Side-chain substitutions in a minibinder for a cyanobacterial cyclic nucleotide-binding domain

The starting design was a 67-residue helical minibinder that lay against its target, a cyclic nucleotide-binding domain-containing protein from Cyanobacteriota, mainly through its second and third helices. Nothing was measured: all structures and outcomes were computed predictions.

Target sequence: MLEPSDVIDLFFNHLKIQEFKAGEVIFKAADKGDKMFALMKGEVELWLNNKVVETIHEHDVFGEGALVQLDHSRVTTAIAKTDCQIAELNKERFLFLLQETPLFALEIVRSLSSRLRKVKQKSSI

Starting design: MKSVEELLEIVQTANAEEAADIFMELVDRADETDDLEEKYKLYLAEIYVLAKIVYLLRIERERRRRQ

The binder's second helix ran from target Lys91 and Phe94, past Met36 and Phe62, to the region around Gly65. Its third helix followed a largely hydrophobic target surface that included Leu98, Leu112, Leu116 and Val119. Each variant was compared with the parent sequence, the best design up to that point.

M24L and D34Y together were expected to weaken the complex greatly. In the binder, Met24 had rested against target Met36, Lys91 and Phe94, and loop residue Asp34 against target Leu48. The variant had no reliable placement, and neither substitution could be singled out.

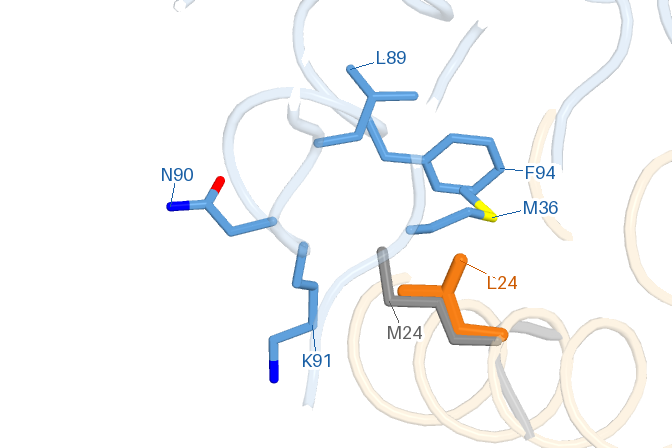
M24L overlaid on the earlier pose near target Met36, Lys91 and Phe94, with the old side chain gray, the new one orange and target residues blue. Each close-up shows one of several predicted models, with close polar atoms joined by dashes; the description keeps to bonds found in a majority of the models.

D34F with Y40E presumably made the binder far superior to the parent sequence. Phe34 kept the contact with target Leu48 and added Lys51 and Val53, while Glu40 stayed on target Leu116 and exchanged Val119 for Lys120. Added nonpolar contact and complementary charge were both plausible contributors. The pair was carried forward.

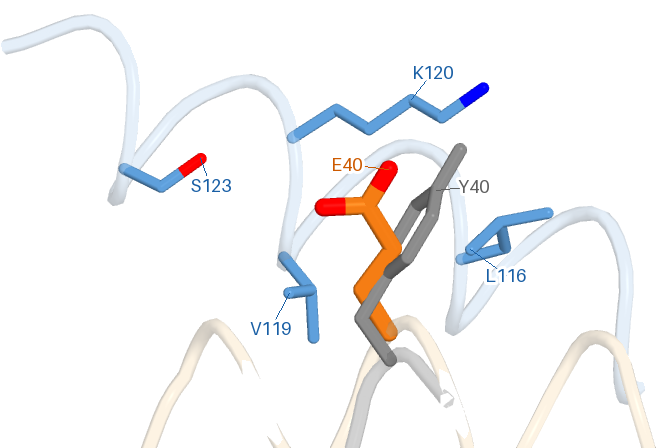
Y40E beside target Leu116, Val119 and Lys120.

K39F looked like a large downgrade in silico. Binder Lys39, in the third helix, had formed a salt bridge with target Glu54 and touched Val119. Phenylalanine only grazed Glu54, suggesting that the charge pair mattered more than hydrophobic bulk.

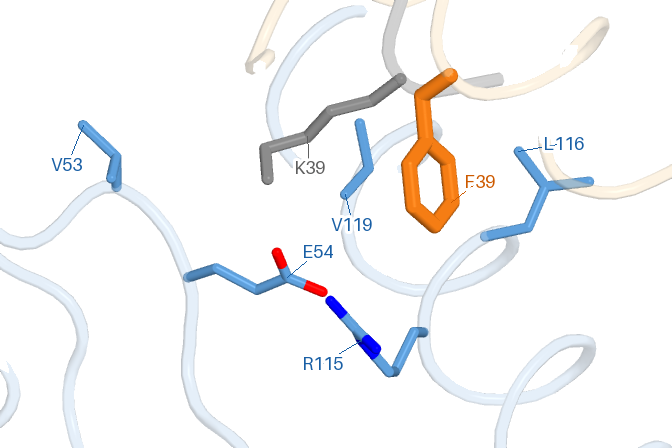
K39F near target Glu54, Arg115 and Val119.

With L36Q introduced, predicted affinity fell. Binder Leu36, early in the third helix, had met target Val119, Lys122 and Ser123. Glutamine retained only Lys122, probably because its polar amide covered this patch less well.

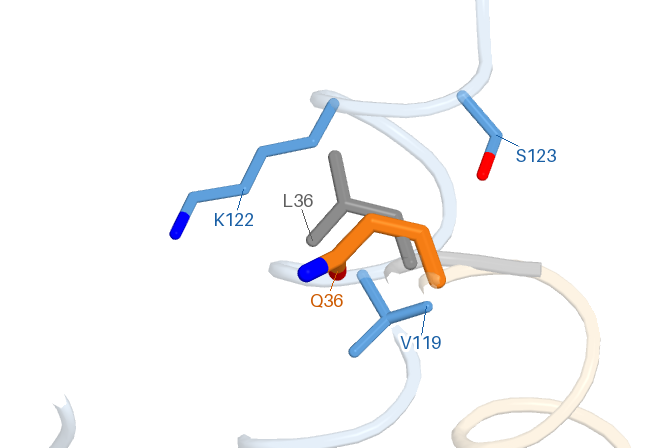
L36Q beside target Val119, Lys122 and Ser123.

D31I diminished modelled binding. Binder Asp31, late in the second helix, had formed a hydrogen bond to the target's Gly63 backbone and a salt bridge with Arg115. Isoleucine kept a contact with target Leu46 but could supply neither polar interaction.

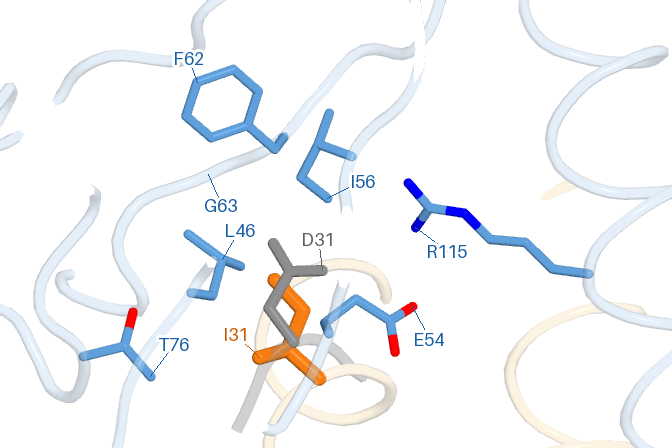
D31I near target Leu46, Gly63 and Arg115.

D28L was expected to weaken the complex. Leucine still touched target Gly65 but lacked the hydrogen bond from binder Asp28 to that residue's backbone. Exposed backbone generally favors a polar partner, which may explain the loss.

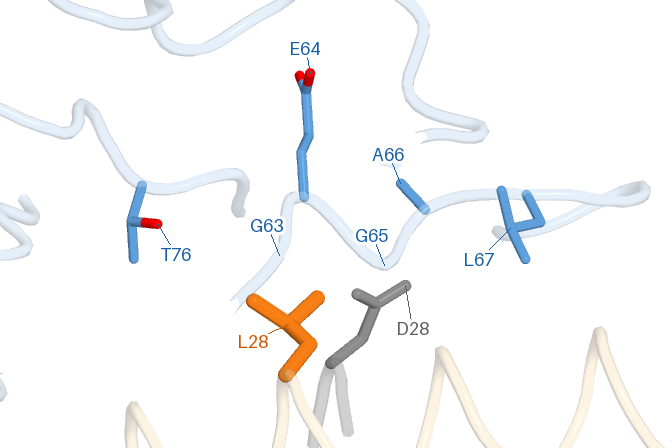
D28L beside target Glu64, Gly65 and Ala66.

S3T with E46Q presumably improved on the parent sequence as a binder. Position 3 had no lasting target contact, and Gln46, like Glu46, lay against target Leu112. Removing a charge beside a hydrophobic residue may have helped, although it was not tested alone. Both substitutions were kept, and in this model binder Asp28 hydrogen-bonded to the target's Glu64 backbone.

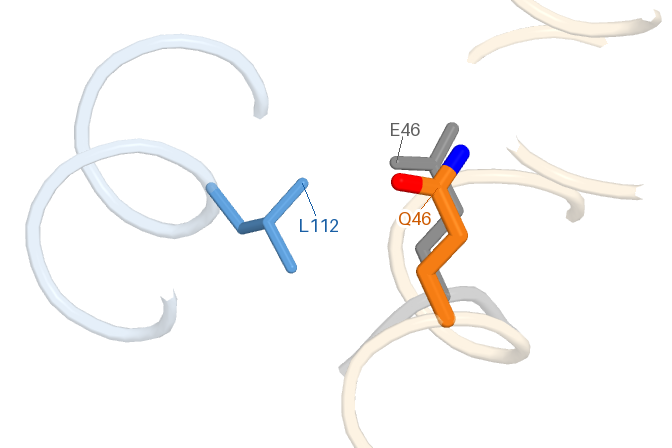
E46Q beside target Leu112.

L50D came out as a major downgrade in silico. Binder Leu50, midway along the third helix, had nestled against target Leu98 and Ile108. With aspartate the model found no dependable pose, consistent with the cost of burying a charge among hydrophobic side chains.

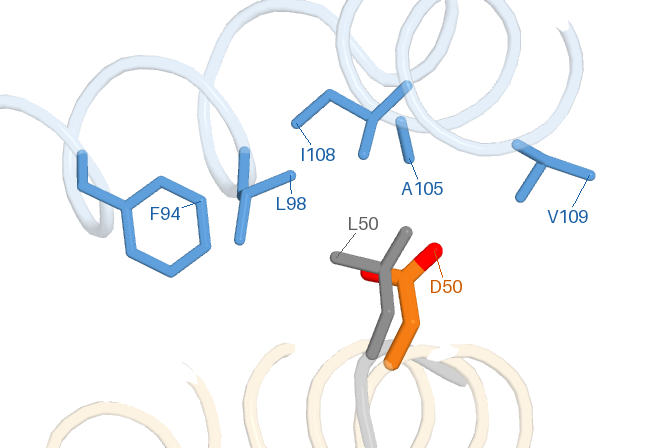
L50D overlaid on the earlier pose near target Phe94, Leu98 and Ile108.

With M24E and E40L introduced, predicted affinity fell steeply, and the binder's position became uncertain. Binder Met24 had contacted target Asp34, Lys35, Met36 and Lys91, while binder Glu40 had formed a salt bridge with target Lys120. Adding a charge at the first site or removing one at the second could each have been costly.

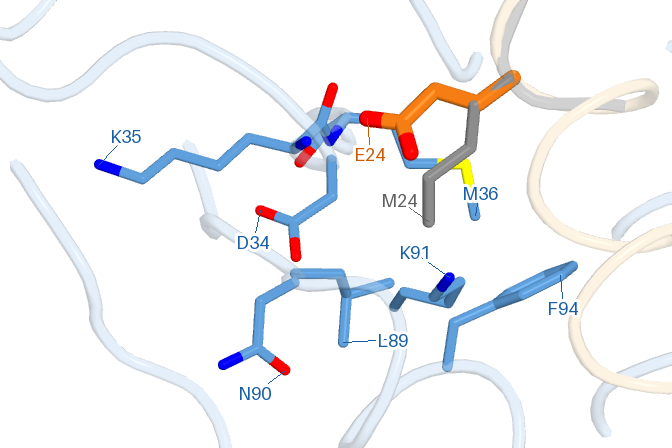
M24E overlaid on the earlier pose near target Asp34, Met36 and Lys91.

A20L with L57Y greatly diminished modelled binding. Binder Ala20 had fitted against target Lys91, Phe94 and Leu95, and binder Leu57 against target Leu95, Leu98 and Gln99. Both replacements were larger and may have crowded this shared region, but no trustworthy pose emerged to show it.

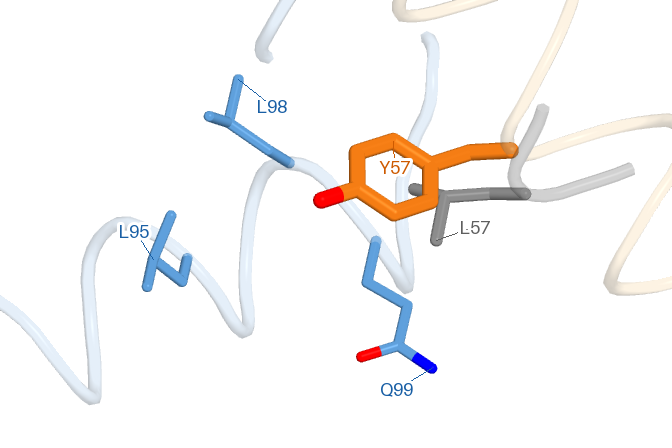
L57Y near target Leu95, Leu98 and Gln99.

M24F was expected to strengthen the complex. Phenylalanine preserved methionine's contacts with target Asp34, Lys35, Met36 and Lys91 and also reached Asn90 and Phe94, while binder Val27 gained contact with target Met36. The broad aromatic ring apparently filled the site more completely. This variant became the parent sequence.

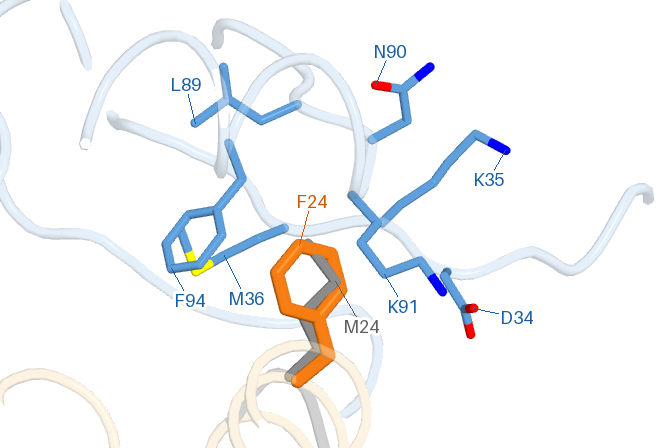
M24F among target Met36, Asn90, Lys91 and Phe94.

Y48I presumably left the binder inferior to the parent sequence. Neither residue at this third-helix position touched the target consistently, so the contacts did not explain the result.

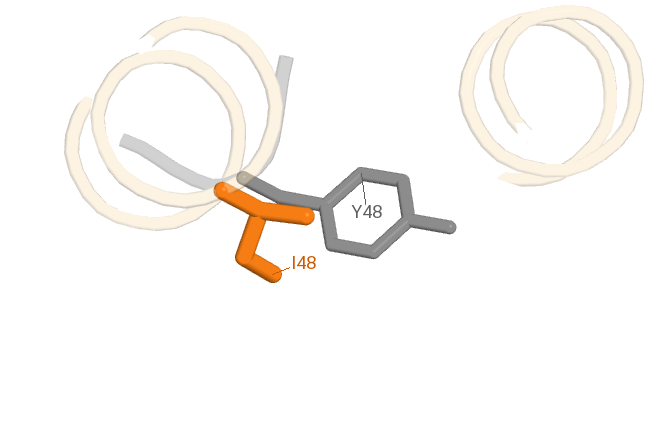
Y48I, with no target residue close enough to be drawn.

E17S with D31N looked like a downgrade in silico. Binder Glu17 had only brushed target Lys91 and Leu95, whereas serine hydrogen-bonded to Lys91. Binder Asn31 kept the hydrogen bond to target Gly63 but lost the Arg115 salt bridge and the contacts with Phe62, Gly65 and Ala66, touching Leu46 instead. These losses may have outweighed the new bond.

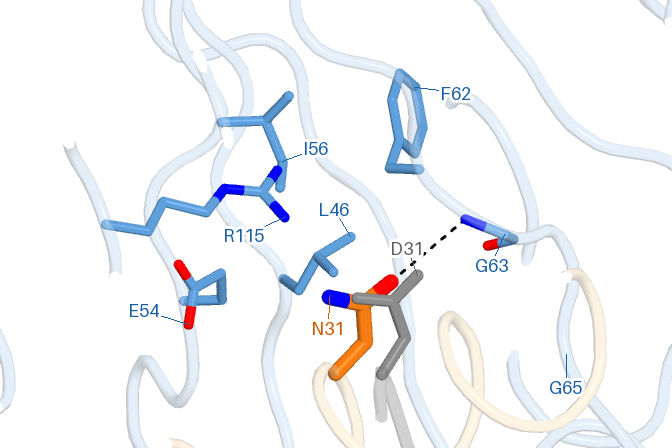
D31N near target Phe62, Gly63 and Arg115.

With E17S and D28S introduced, predicted affinity dropped. Binder Ser17 again hydrogen-bonded to target Lys91, and Ser28 kept the bond to the target's Glu64 backbone while removing a nearby like charge. These changes looked favorable, but binder Phe24 and Val27 lost contact with target Lys35 and Met36, respectively, so the helix may have been seated less well.

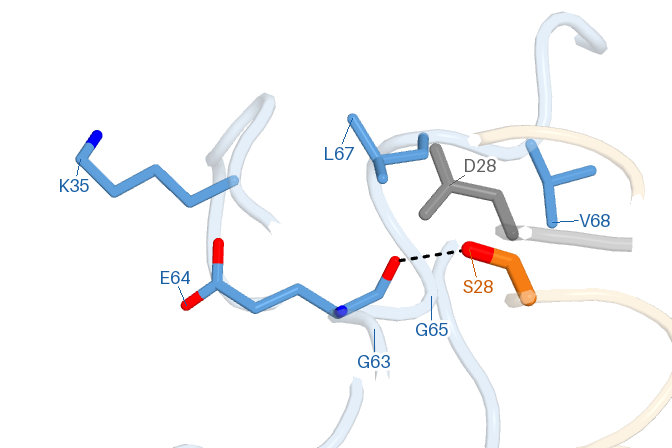
D28S near target Gly63, Glu64 and Gly65.

D31N with Y48I reduced modelled binding. Binder Asn31 touched only target Leu46, without the Gly63 hydrogen bond or Arg115 salt bridge, and Ile48 remained away from the target. Because Y48I had been unfavorable alone, the decline could not be assigned to D31N.

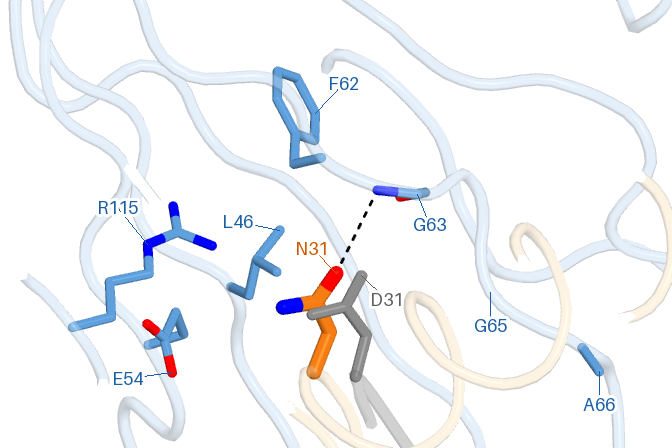
D31N near target Leu46, Gly63 and Arg115.

E32N with Y43L was expected to weaken the complex substantially. Binder Asn32 exchanged a contact with target Gly65 for hydrogen bonding to Thr76. Binder Leu43 stayed against target Arg115 and Leu116 but lost tyrosine's reach to Val119 and its hydrogen bonds to Glu54 and Arg115. Losing both ring and hydroxyl was the likelier cause, though this was not isolated.

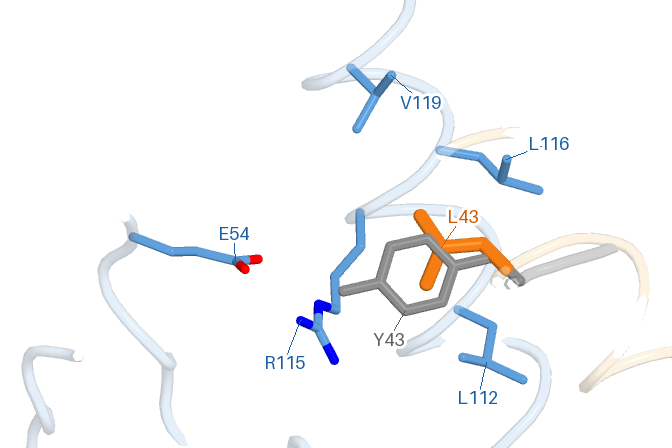
Y43L near target Glu54, Arg115, Leu116 and Val119.

M1S presumably left binding about on par with that of the parent sequence, which was retained. The binder's first residue made no persistent target contact in either form.

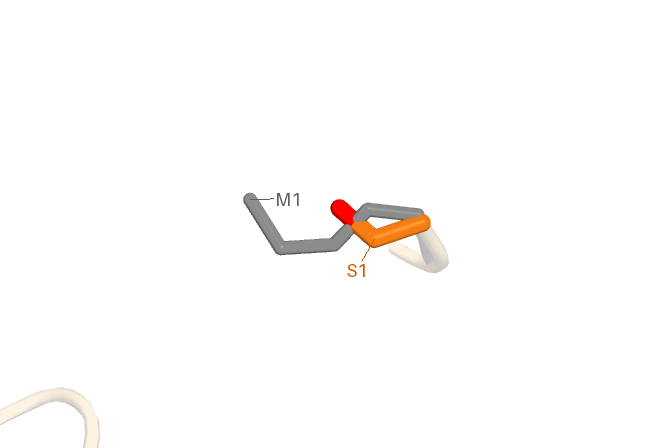
M1S, with no target residue close enough to be drawn.

E17H with K39R appeared in silico to be a downgrade. Binder His17 leaned on target Lys91 and hydrogen-bonded to it. Binder Arg39 preserved the salt bridge with target Glu54 and the Val119 contact, but lay near the like charge of Lys122 instead of Arg115. The contacts gave no clear reason for the decline.

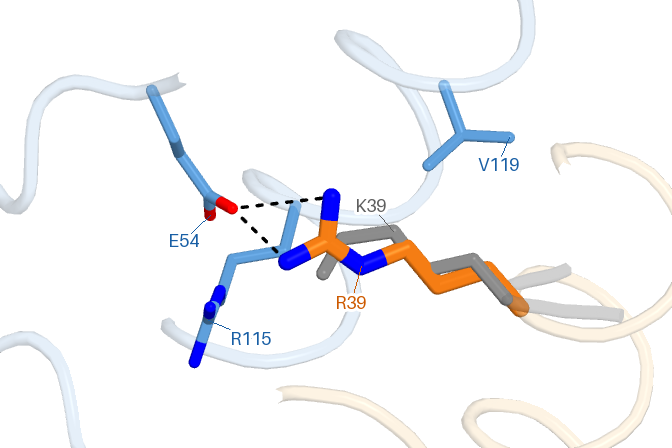
K39R near target Glu54, Arg115 and Val119.

The best design overall carried S3T, M24F, D34F, Y40E and E46Q. It was predicted to bind far better than the starting design, with a confidently modelled interface.

Final design: MKTVEELLEIVQTANAEEAADIFFELVDRADETFDLEEKEKLYLAQIYVLAKIVYLLRIERERRRRQ

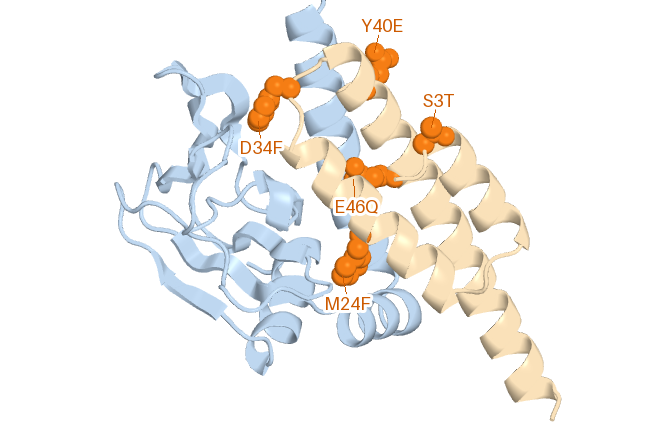
The final complex, with the target pale blue, the binder pale orange and side chains that differ from the start as orange spheres.

The predictions favored a hydrophobic interface supported by specific polar pairs. On the binder, the clearest nonpolar preferences were phenylalanine at 24 against target Met36, Lys91 and Phe94, leucine at 50 against target Leu98 and Ile108, and leucine at 36 against target Val119. The clearest polar preferences were binder Lys39 for target Glu54, binder Asp31 for the target's Gly63 backbone and Arg115, and binder Asp28 for the backbone around target Glu64 and Gly65.

Evidence from paired substitutions, and therefore less certain, favored binder Phe34 near target Val53, Glu40 opposite target Lys120, neutral Gln46 beside target Leu112, and Tyr43 bridging target Glu54 and Arg115. The predictions argued against a charge at binder position 50, a polar residue at 36, hydrophobic replacements at 28, 31 or 39, and enlarging 20 and 57 together. They also favored keeping binder Tyr48, although it made no lasting contact with the target.